# A helical minibinder against a bacterial dUTPase

Much of this binding site is made of loops, in which prolines and leucines lie among exposed backbone groups, small polar side chains and a few charges. A binder has to cover the nonpolar patches while compensating the polar groups beside them for the water they lose. The target was deoxyuridine 5'-triphosphate nucleotidohydrolase (dUTPase) from Leptospiraceae, and the binder was a 63-residue protein with three helices.

Target sequence: MKIFVQKLRPNAELPLLQTKQAAGYDIHACLDSKLVLEPGNVGLVPTGLSFAIPQEFHFEIRPRSGFSTKNRILIPNSPGTIDSDYRGELMIPLLNLGDSSFIIEHGMRIAQLLIRKTWYADWELVSEFADRTERGANGFGSTGH

Starting binder sequence: SDERYERGARAAVEYQAQRWTVDEAREMLDLARAKPGNSPRFLRVLERLLEATEERERERRRR

Computed backbone of the complex, before any changes:
């Protein structure tokens, strides 16, 4: 599948698969100078990238769990959705939950990006359902495992 | 400060607990526990996230 990407700055780095079979692409910080993130603060980290996502797809932004647990960094709005019509710079919010300052440098792999298919529905209003299921009207974890 | 830390942690937990599965929260906590050097404060935030996802699942069972 082809997705058009622009580098908004020449030193931006394209998304990178960790392995050929990885589900997500690594996303890199694109910074002119290091960004210092104090405990409890959120910083918006630029990537230097913008995308023309085809309408059938959207991006999902998730933490890299190794990076997060090693550095005590969360993405406070994860999983985040990037809609197909967004043309702005991809920005990654990072929250420092460590005990000391964290330094974000250019080229750090700060998140992962998953490409998700977007399904659109034609809603049909009904007064009742014709079928029965084991779940029935139960929700919110009522089906056991 | 401790106040700023707690404010950030609470906001993240509240947002993520509505979107993460119990399994995702548990895996993050397990990974963090396995790594040396993680503070009790950070681990407690991940425990709160797991607890919040579990509570959301219990609420689903009551509806």
């Amino acid at each position: 599948m082809k997705i058009f990407v622009q580098k908004l700055r020449p030193n931006a780095e394209l998304p990178l698969l960790q392995t050929k079979q990885a589900a997500g692409y690594d996303i890199h910080a694109c910074l002119d100078s290091k960004l210092v993130l104090e405990p409890g603060n959120v910083g918006l980290v630029p990537t230097g990238l913008s995308f023309a996502i085809p309408q059938e797809f959207h991006f999902e932004i998730r933490p890299r769990s190794g990076f997060s647990t090693k550095n005590r960094i969360l993405i406070p709005n994860s999983p985040g959705t990037i809609d197909s019509d967004y043309r702005g710079e991809l920005m990654i919010p990072l929250l420092n939950l460590g005990d000391s300052s964290f330094i974000i440098e250019h080229g750090m792999r700060i998140a992962q990006l998953l490409i998700r298919k977007t399904w659109y529905a034609d809603w049909e209003l009904v007064s009742e359902f014709a079928d029965r299921t084991e779940r029935g009207a139960n929700g919110f974890g009522s089906t056991g495992h | 400060s401790d106040e700023r830390y707690e404010r950030g942690a609470r906001a993240a937990v509240e947002y993520q607990a509505q979107r993460w599965t119990v399994d995702e929260a548990r895996e993050m906590l397990d990974l963090a526990r396995a790594k040396p050097g993680n503070s009790p404060r950070f681990l407690r935030v991940l425990e709160r996230l797991l607890e919040a996802t579990e509570e959301r699942e219990r609420e689903r069972r009551r509806r």

Nothing was measured at the bench; the structures and the effects on binding were all computed. Each trial made a mutation in the reference, meaning the best design up to that point, and was judged against it.

## Helix 2 and the binder's C-terminal end

Trial 1 changed methionine 28 to leucine in the binder's second helix, where the methionine lay against the target's Pro63, Ser65, Ser68 and Thr69. Predicted affinity stayed about the same, and the starting design remained the reference. Leucine kept Ser65 and Thr69 but lost Pro63 and Ser68. The shorter, branched side chain apparently covered enough of this patch.

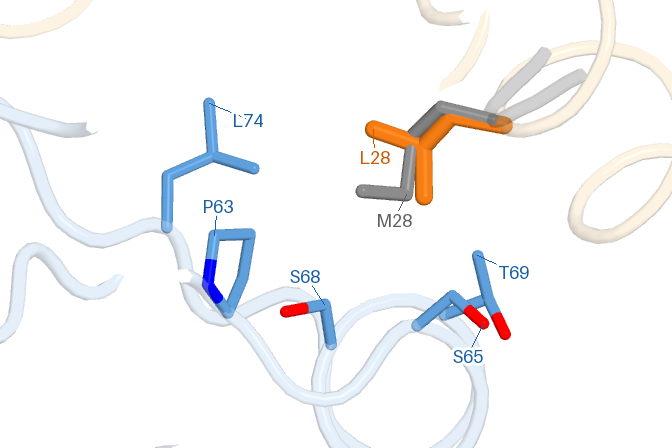
Methionine 28 to leucine, with the old side chain in gray, the new one in orange, and the target's Pro63, Ser65, Ser68, Thr69 and Leu74 in blue. Dashes in these pictures mark polar contacts in a single prediction; the description keeps to bonds found in a majority of the models.

Trial 2 changed arginine 60 to glutamine near the end of helix 3. The arginine rested on the target's Phe140, and their backbones shared a hydrogen bond. The variant scored level with the reference and was not kept. Glutamine still touched Phe140, but the hydrogen bond disappeared, as did the contact between binder Met28 and target Pro63. Neither seemed to contribute much.

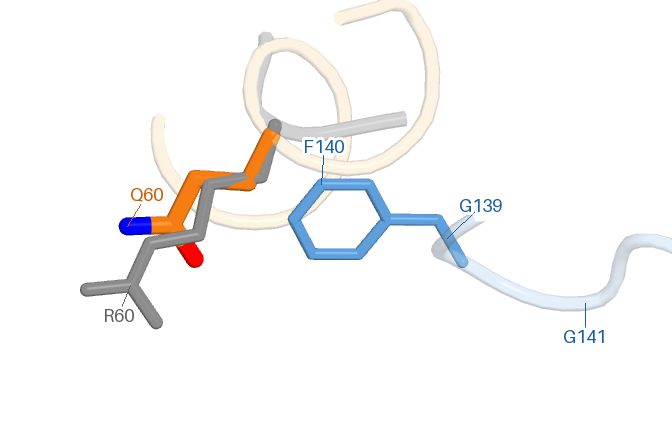
Arginine 60 to glutamine, beside the target's Gly139, Phe140 and Gly141.

In trial 3, the mutation was the binder's arginine 62 to alanine, at a helix 3 position with no lasting contact with the target. The predicted effect was neutral, so the arginine stayed. Alanine made no stable contact either, as expected for a position outside the interface.

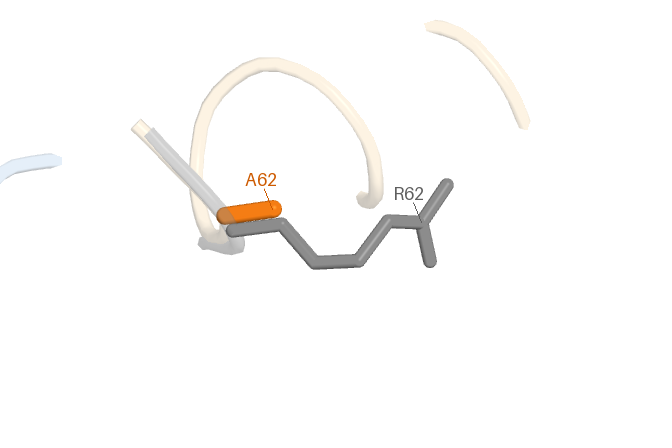
The binder's arginine 62 to alanine, with no target residue near enough to be drawn.

## The binder's loop and the contacts with target Pro79 and Leu97

Trial 4 changed asparagine 38 to serine in the loop between helices 2 and 3. The asparagine hydrogen-bonded to the backbone of target Thr69 and to target Arg72, against which it also lay. Predicted affinity hardly moved, and the reference stood. Serine only grazed Arg72, and binder Val45 lost touch with target Leu97. However, the backbone of binder Gly37 gained a hydrogen bond to Arg72, and binder Ser39 settled against that arginine, so the neighbors may have made up the loss.

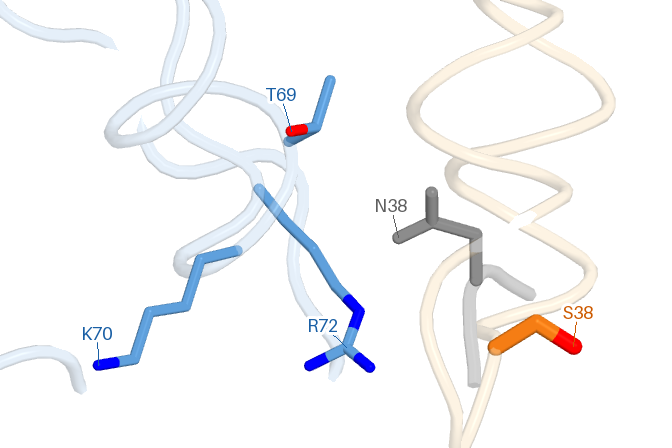
Asparagine 38 to serine, near the target's Thr69, Lys70 and Arg72.

Trial 5 changed arginine 19 to aspartate in helix 1, where the arginine leaned on the target's Pro79. Predicted affinity fell sharply, and the mutation was discarded. The variant could not be placed reliably on the target, so its contacts were unknown. Arginine has a long hydrocarbon stem that can cover a proline ring, and aspartate both shortened the side chain and reversed its charge. Either change could have mattered.

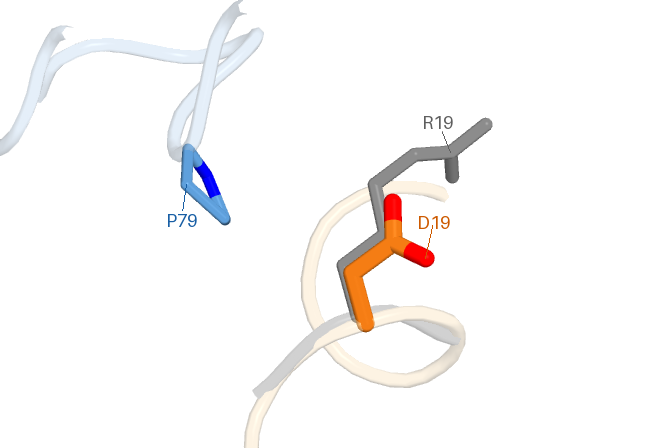
Arginine 19 to aspartate, overlaid on the reference pose beside the target's Pro79.

Trial 6 changed valine 45 to alanine in helix 3, at a point of contact with the target's Leu97. This variant scored far below the reference and was dropped. No dependable bound arrangement emerged. Removing two methyl groups probably left the leucine poorly covered, though it might also have loosened the binder's own packing.

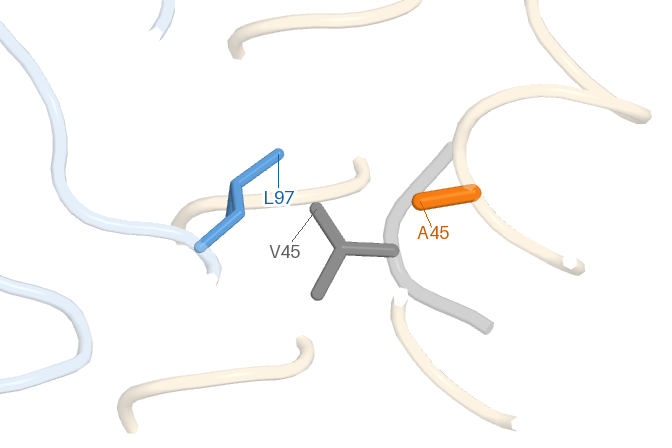
Valine 45 to alanine, next to the target's Leu97.

Trial 7 changed the binder's serine 39 to proline, in the loop before helix 3. The serine had only brushed the target's Asp99. Predicted affinity rose, and this design became the reference. The proline lay against both Arg72 and Asp99 of the target. Its ring offered more nonpolar surface, and because proline restricts the backbone, it may also have held the loop in a shape suited to binding.

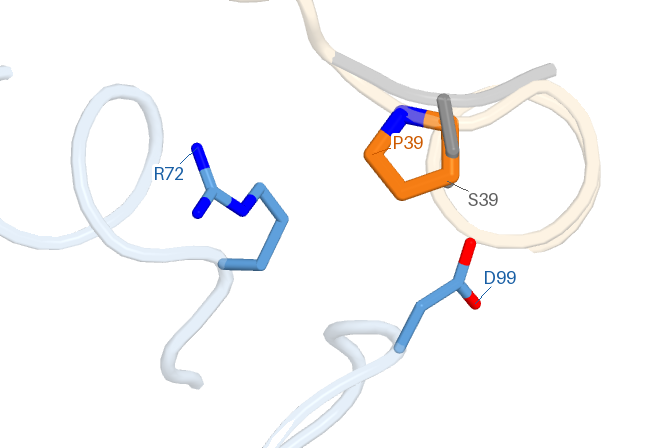
Serine 39 to proline, with the target's Arg72 and Asp99.

## Helix 1 along the target's loops

Trial 8 changed arginine 19 to valine, again at the contact with target Pro79. The predicted effect was strongly negative, and arginine was retained. As with aspartate, the binder's placement was uncertain. Valine is uncharged, so an added negative charge could not explain both results. The position more likely needed something both replacements lacked, such as arginine's reach, its positive charge or its greater preference for a helix.

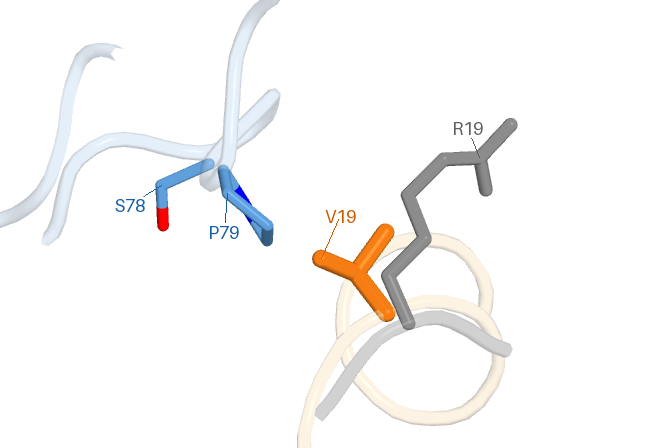
Arginine 19 to valine, overlaid on the reference pose near the target's Ser78 and Pro79.

In trial 9, the mutation was glutamine 16 to isoleucine. From helix 1, the glutamine hydrogen-bonded to target Ser78 and to the backbone of target Ile75. The change was predicted to boost binding and was carried forward along with binder Pro39. Isoleucine gave up those bonds and packed against the target's Pro76. Binder Trp20 now bonded to the side chain of Ser78 in place of its backbone, and binder Arg60 and Arg61 gained backbone hydrogen bonds to target Gly141. An interface hydrogen bond often merely replaces one with water, so covering the proline with hydrocarbon may have been the better trade.

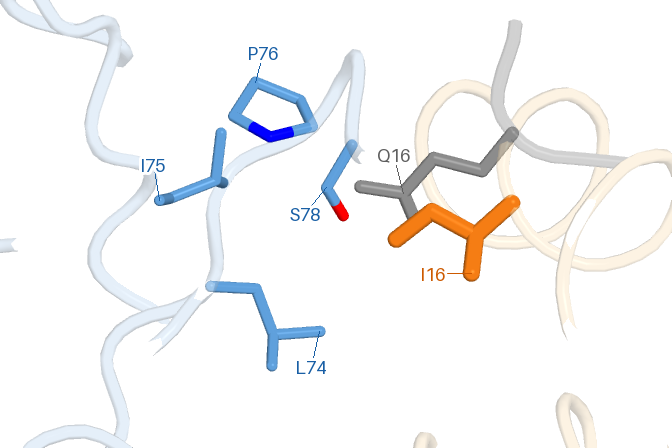
Glutamine 16 to isoleucine, among the target's Leu74, Ile75, Pro76 and Ser78.

Trial 10 changed tyrosine 5 to methionine near the start of helix 1. The tyrosine covered the target's Pro39, Gly40 and Leu97 and hydrogen-bonded to the Leu97 backbone. Predicted affinity was much lower, so the tyrosine stayed. Methionine touched the same residues without making that bond, and far away the binder's C-terminal end lost its backbone bonds to target Gly141. Nonpolar contact alone seemed insufficient here, suggesting a need for the hydroxyl, the flat ring or both.

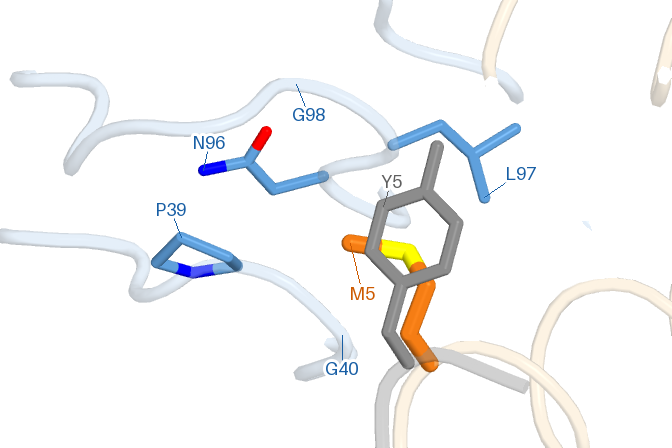
Tyrosine 5 to methionine, with the target's Pro39, Gly40, Asn96, Leu97 and Gly98.

## The target's Phe140 loop and the surface facing helix 2

Trial 11 changed arginine 63 to glutamine at the binder's C terminus. The arginine touched target Gly139 and Phe140, and its backbone bonded to those of Phe140, Gly141 and Ser142. The variant scored about even with the reference, which was retained. Glutamine held no persistent contact, and binder Arg61 lost its bond to Gly141. Chain ends and glycine-rich loops tend to be mobile, which may explain why these interactions were worth so little.

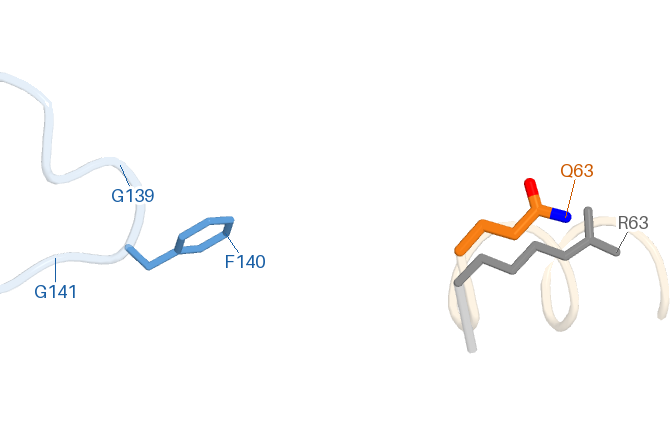
Arginine 63 to glutamine, beside the target's Gly139, Phe140 and Gly141.

Trial 12 repeated methionine 28 to leucine, now in a binder carrying Pro39 and Ile16. The methionine still met target Pro63, Ser65, Ser68 and Thr69. Once more the predicted effect was negligible, and the mutation was not adopted. Leucine again reached only Ser65 and Thr69, supporting the idea that methionine's extra reach was dispensable.

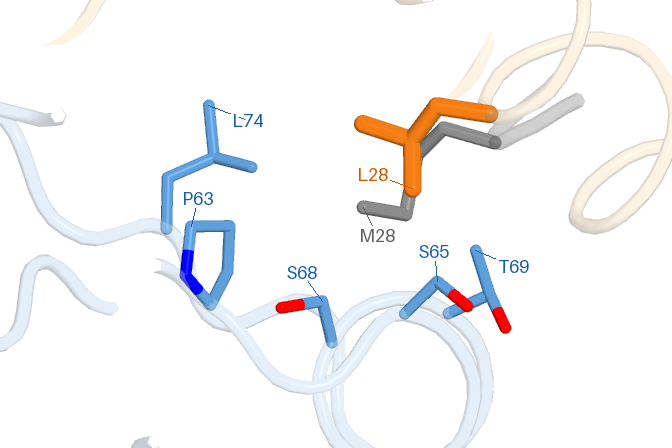
Methionine 28 to leucine, shown with the target's Pro63, Ser65, Ser68, Thr69 and Leu74.

Trial 13 changed lysine 35 to glutamate in the loop after helix 2, where the lysine lay along target Thr69 and Lys70. Predicted affinity was essentially unchanged, and so was the reference. Glutamate kept only the Lys70 contact. Binder Trp20 regained its bond to the backbone of target Ser78, while the C-terminal end lost bonds to target Gly141 and Ser142. An acid beside a lysine looks attractive, but no salt bridge appeared, perhaps because water screened the charges.

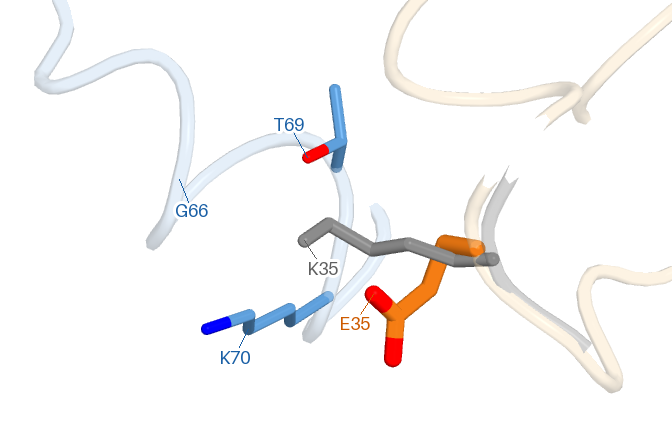
Lysine 35 to glutamate, near the target's Gly66, Thr69 and Lys70.

Trial 14 changed glutamate 24 to valine in helix 2. The glutamate formed a salt bridge with the target's Arg62. The mutation was predicted to diminish binding greatly and was rejected. Valine found no stable partner, and the losses spread: binder Trp20 lost its hydrogen bond to target Ser78, binder Met28 left target Ser68, and binder Leu46 left target Leu74. The salt bridge may have positioned this whole region, although valine's poor fit to helices could also have contributed.

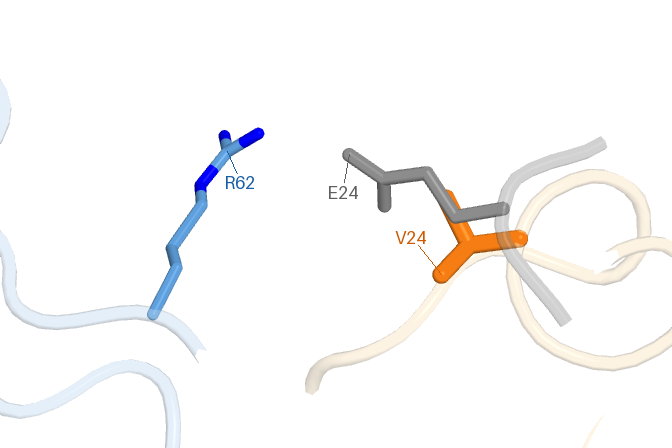
Glutamate 24 to valine, opposite the target's Arg62.

## The start of helix 1 and target Gly40

In trial 15, the mutation was glycine 8 to asparagine. Lacking a side chain, the glycine made only glancing contact with target Gly40 and Leu95. The variant scored above the reference and replaced it. Asparagine hydrogen-bonded to the Gly40 backbone and rested against Leu95. It probably filled a gap while giving an exposed backbone group a partner, and replacing a flexible glycine may also have steadied helix 1.

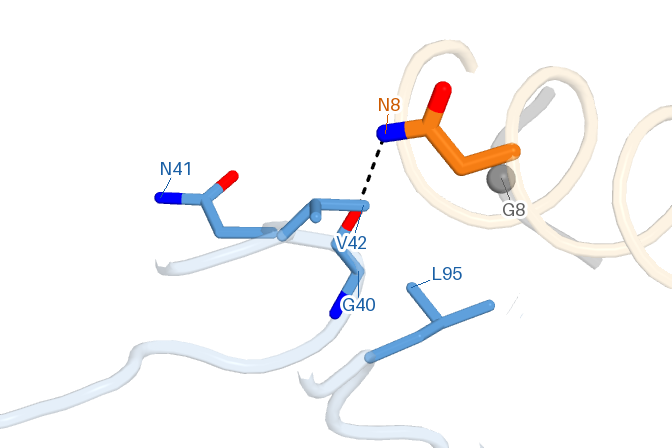
Glycine 8 to asparagine, with the target's Gly40, Asn41, Val42 and Leu95.

Trial 16 changed tyrosine 5 to aspartate. The tyrosine still lay over target Pro39, Gly40 and Leu97, bonded to the Leu97 backbone. Predicted affinity fell steeply, and the reference was kept. The variant had no trustworthy bound position from which to read contacts. With both a nonpolar and a small charged replacement faring badly, the likeliest reading was that this site favored tyrosine's combination of a broad ring and a hydrogen-bonding tip.

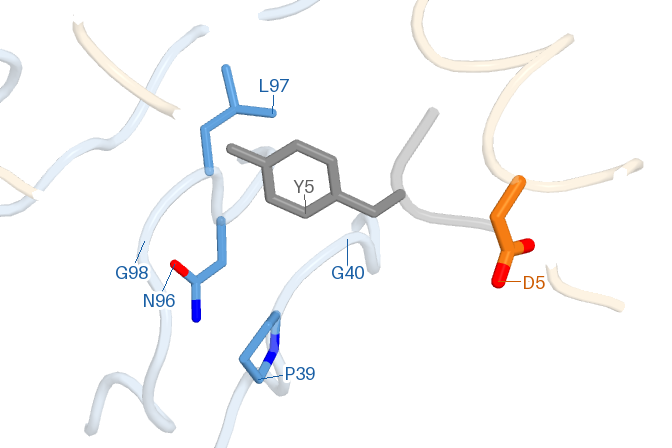
Tyrosine 5 to aspartate, overlaid on the reference pose with the target's Pro39, Gly40, Asn96, Leu97 and Gly98.

## Helix 3 against target Phe140

Trial 17 changed arginine 60 to proline, where the arginine touched target Phe140 and bonded to it backbone to backbone. Predicted affinity held steady, and the mutation was not kept. Proline preserved the packing but not the bond. Binder Arg63 also let go of Phe140, while binder Arg4 gained contact with target Asn41. Proline usually disrupts a helix, but so near the chain's end there was probably little to disrupt.

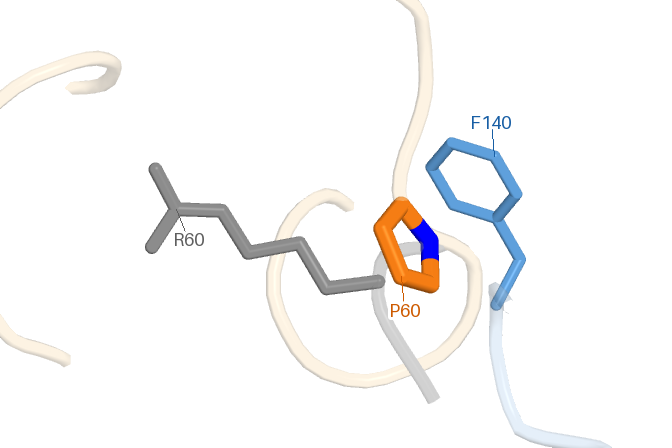
Arginine 60 to proline, beside the target's Phe140.

Trial 18 changed arginine 60 to leucine, starting from the same contacts with target Phe140. It scored on a par with the reference, which stayed in place. Leucine lay against the phenylalanine, but neither it nor binder Arg63 bonded to that residue's backbone. A more hydrophobic partner for Phe140 seemed to bring no net benefit.

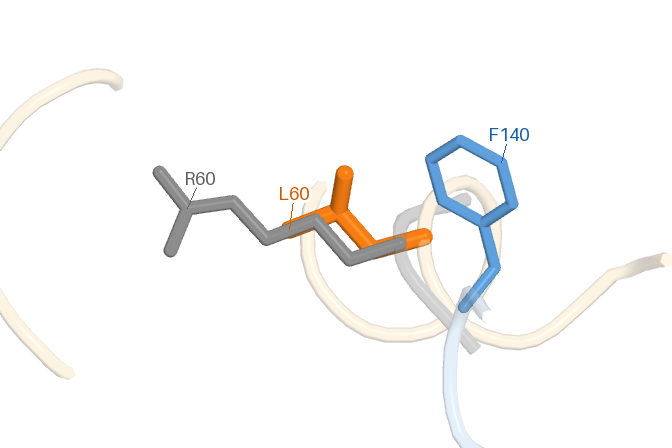
Arginine 60 to leucine, next to the target's Phe140.

Trial 19 changed arginine 60 to glutamate, reversing the charge at the same Phe140 contact. The predicted effect was again neutral, and arginine remained. Glutamate kept both the packing and the backbone bond, although binder Arg63 lost its own bond to Phe140. Since glutamine, proline, leucine and glutamate were all tolerated, side-chain identity appeared to matter little here.

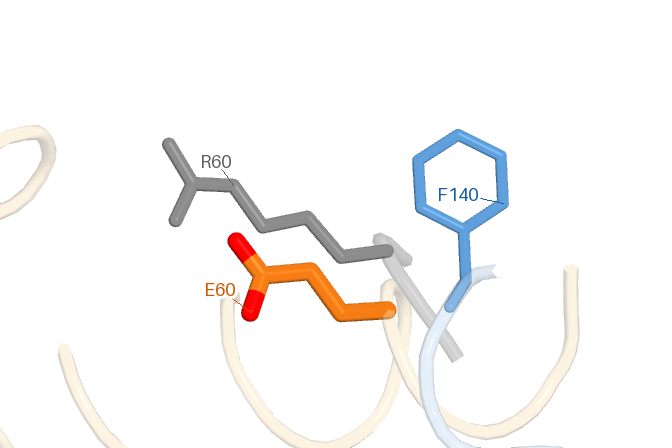
Arginine 60 to glutamate, with the target's Phe140.

## The interface as a whole

The best design carried serine 39 to proline, glutamine 16 to isoleucine and glycine 8 to asparagine. Its predicted affinity was far higher than that of the starting design, and its interface was modelled with confidence.

Final binder sequence: SDERYERNARAAVEYIAQRWTVDEAREMLDLARAKPGNPPRFLRVLERLLEATEERERERRRR

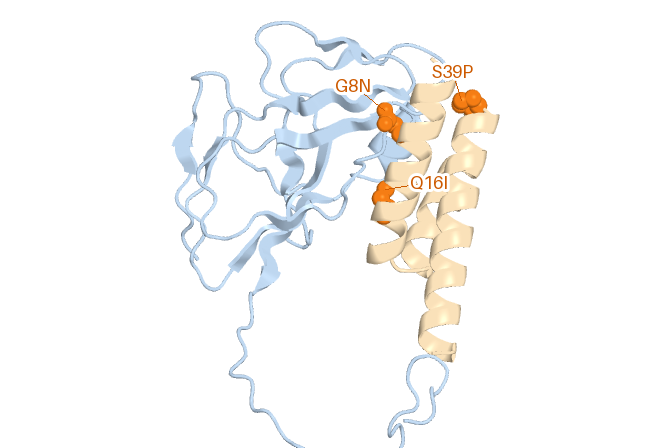
The final complex, with the target in pale blue, the binder in pale orange, and the side chains that differ from the start as orange spheres.

The predictions favored a binder that covered the target's prolines and leucines and met selected polar groups beside them. On helix 1, that meant tyrosine at position 5 for target Leu97 and its backbone, asparagine at 8 for target Gly40 and Leu95, a nonpolar isoleucine at 16 for target Pro76, and a long arginine at 19 for target Pro79. Elsewhere they favored an acidic glutamate at 24 opposite target Arg62, a rigid proline at 39 against target Arg72 and Asp99, and valine's bulk at 45 against target Leu97. Binder Trp20, Phe42 and Arg41, which formed a salt bridge with target Asp99, also sat in the interface, but their importance was not tested.

The changes to avoid, by these predictions, were removing the tyrosine at 5, shortening the side chain at 19 or 45, and giving up the acid at 24. The replacements tried at binder positions 28, 35, 38, 60, 62 and 63 made little difference, even when hydrogen bonds vanished. The predicted gains came from fitting side chains into places where the binder had only skimmed the target, and from giving a target proline a nonpolar neighbor.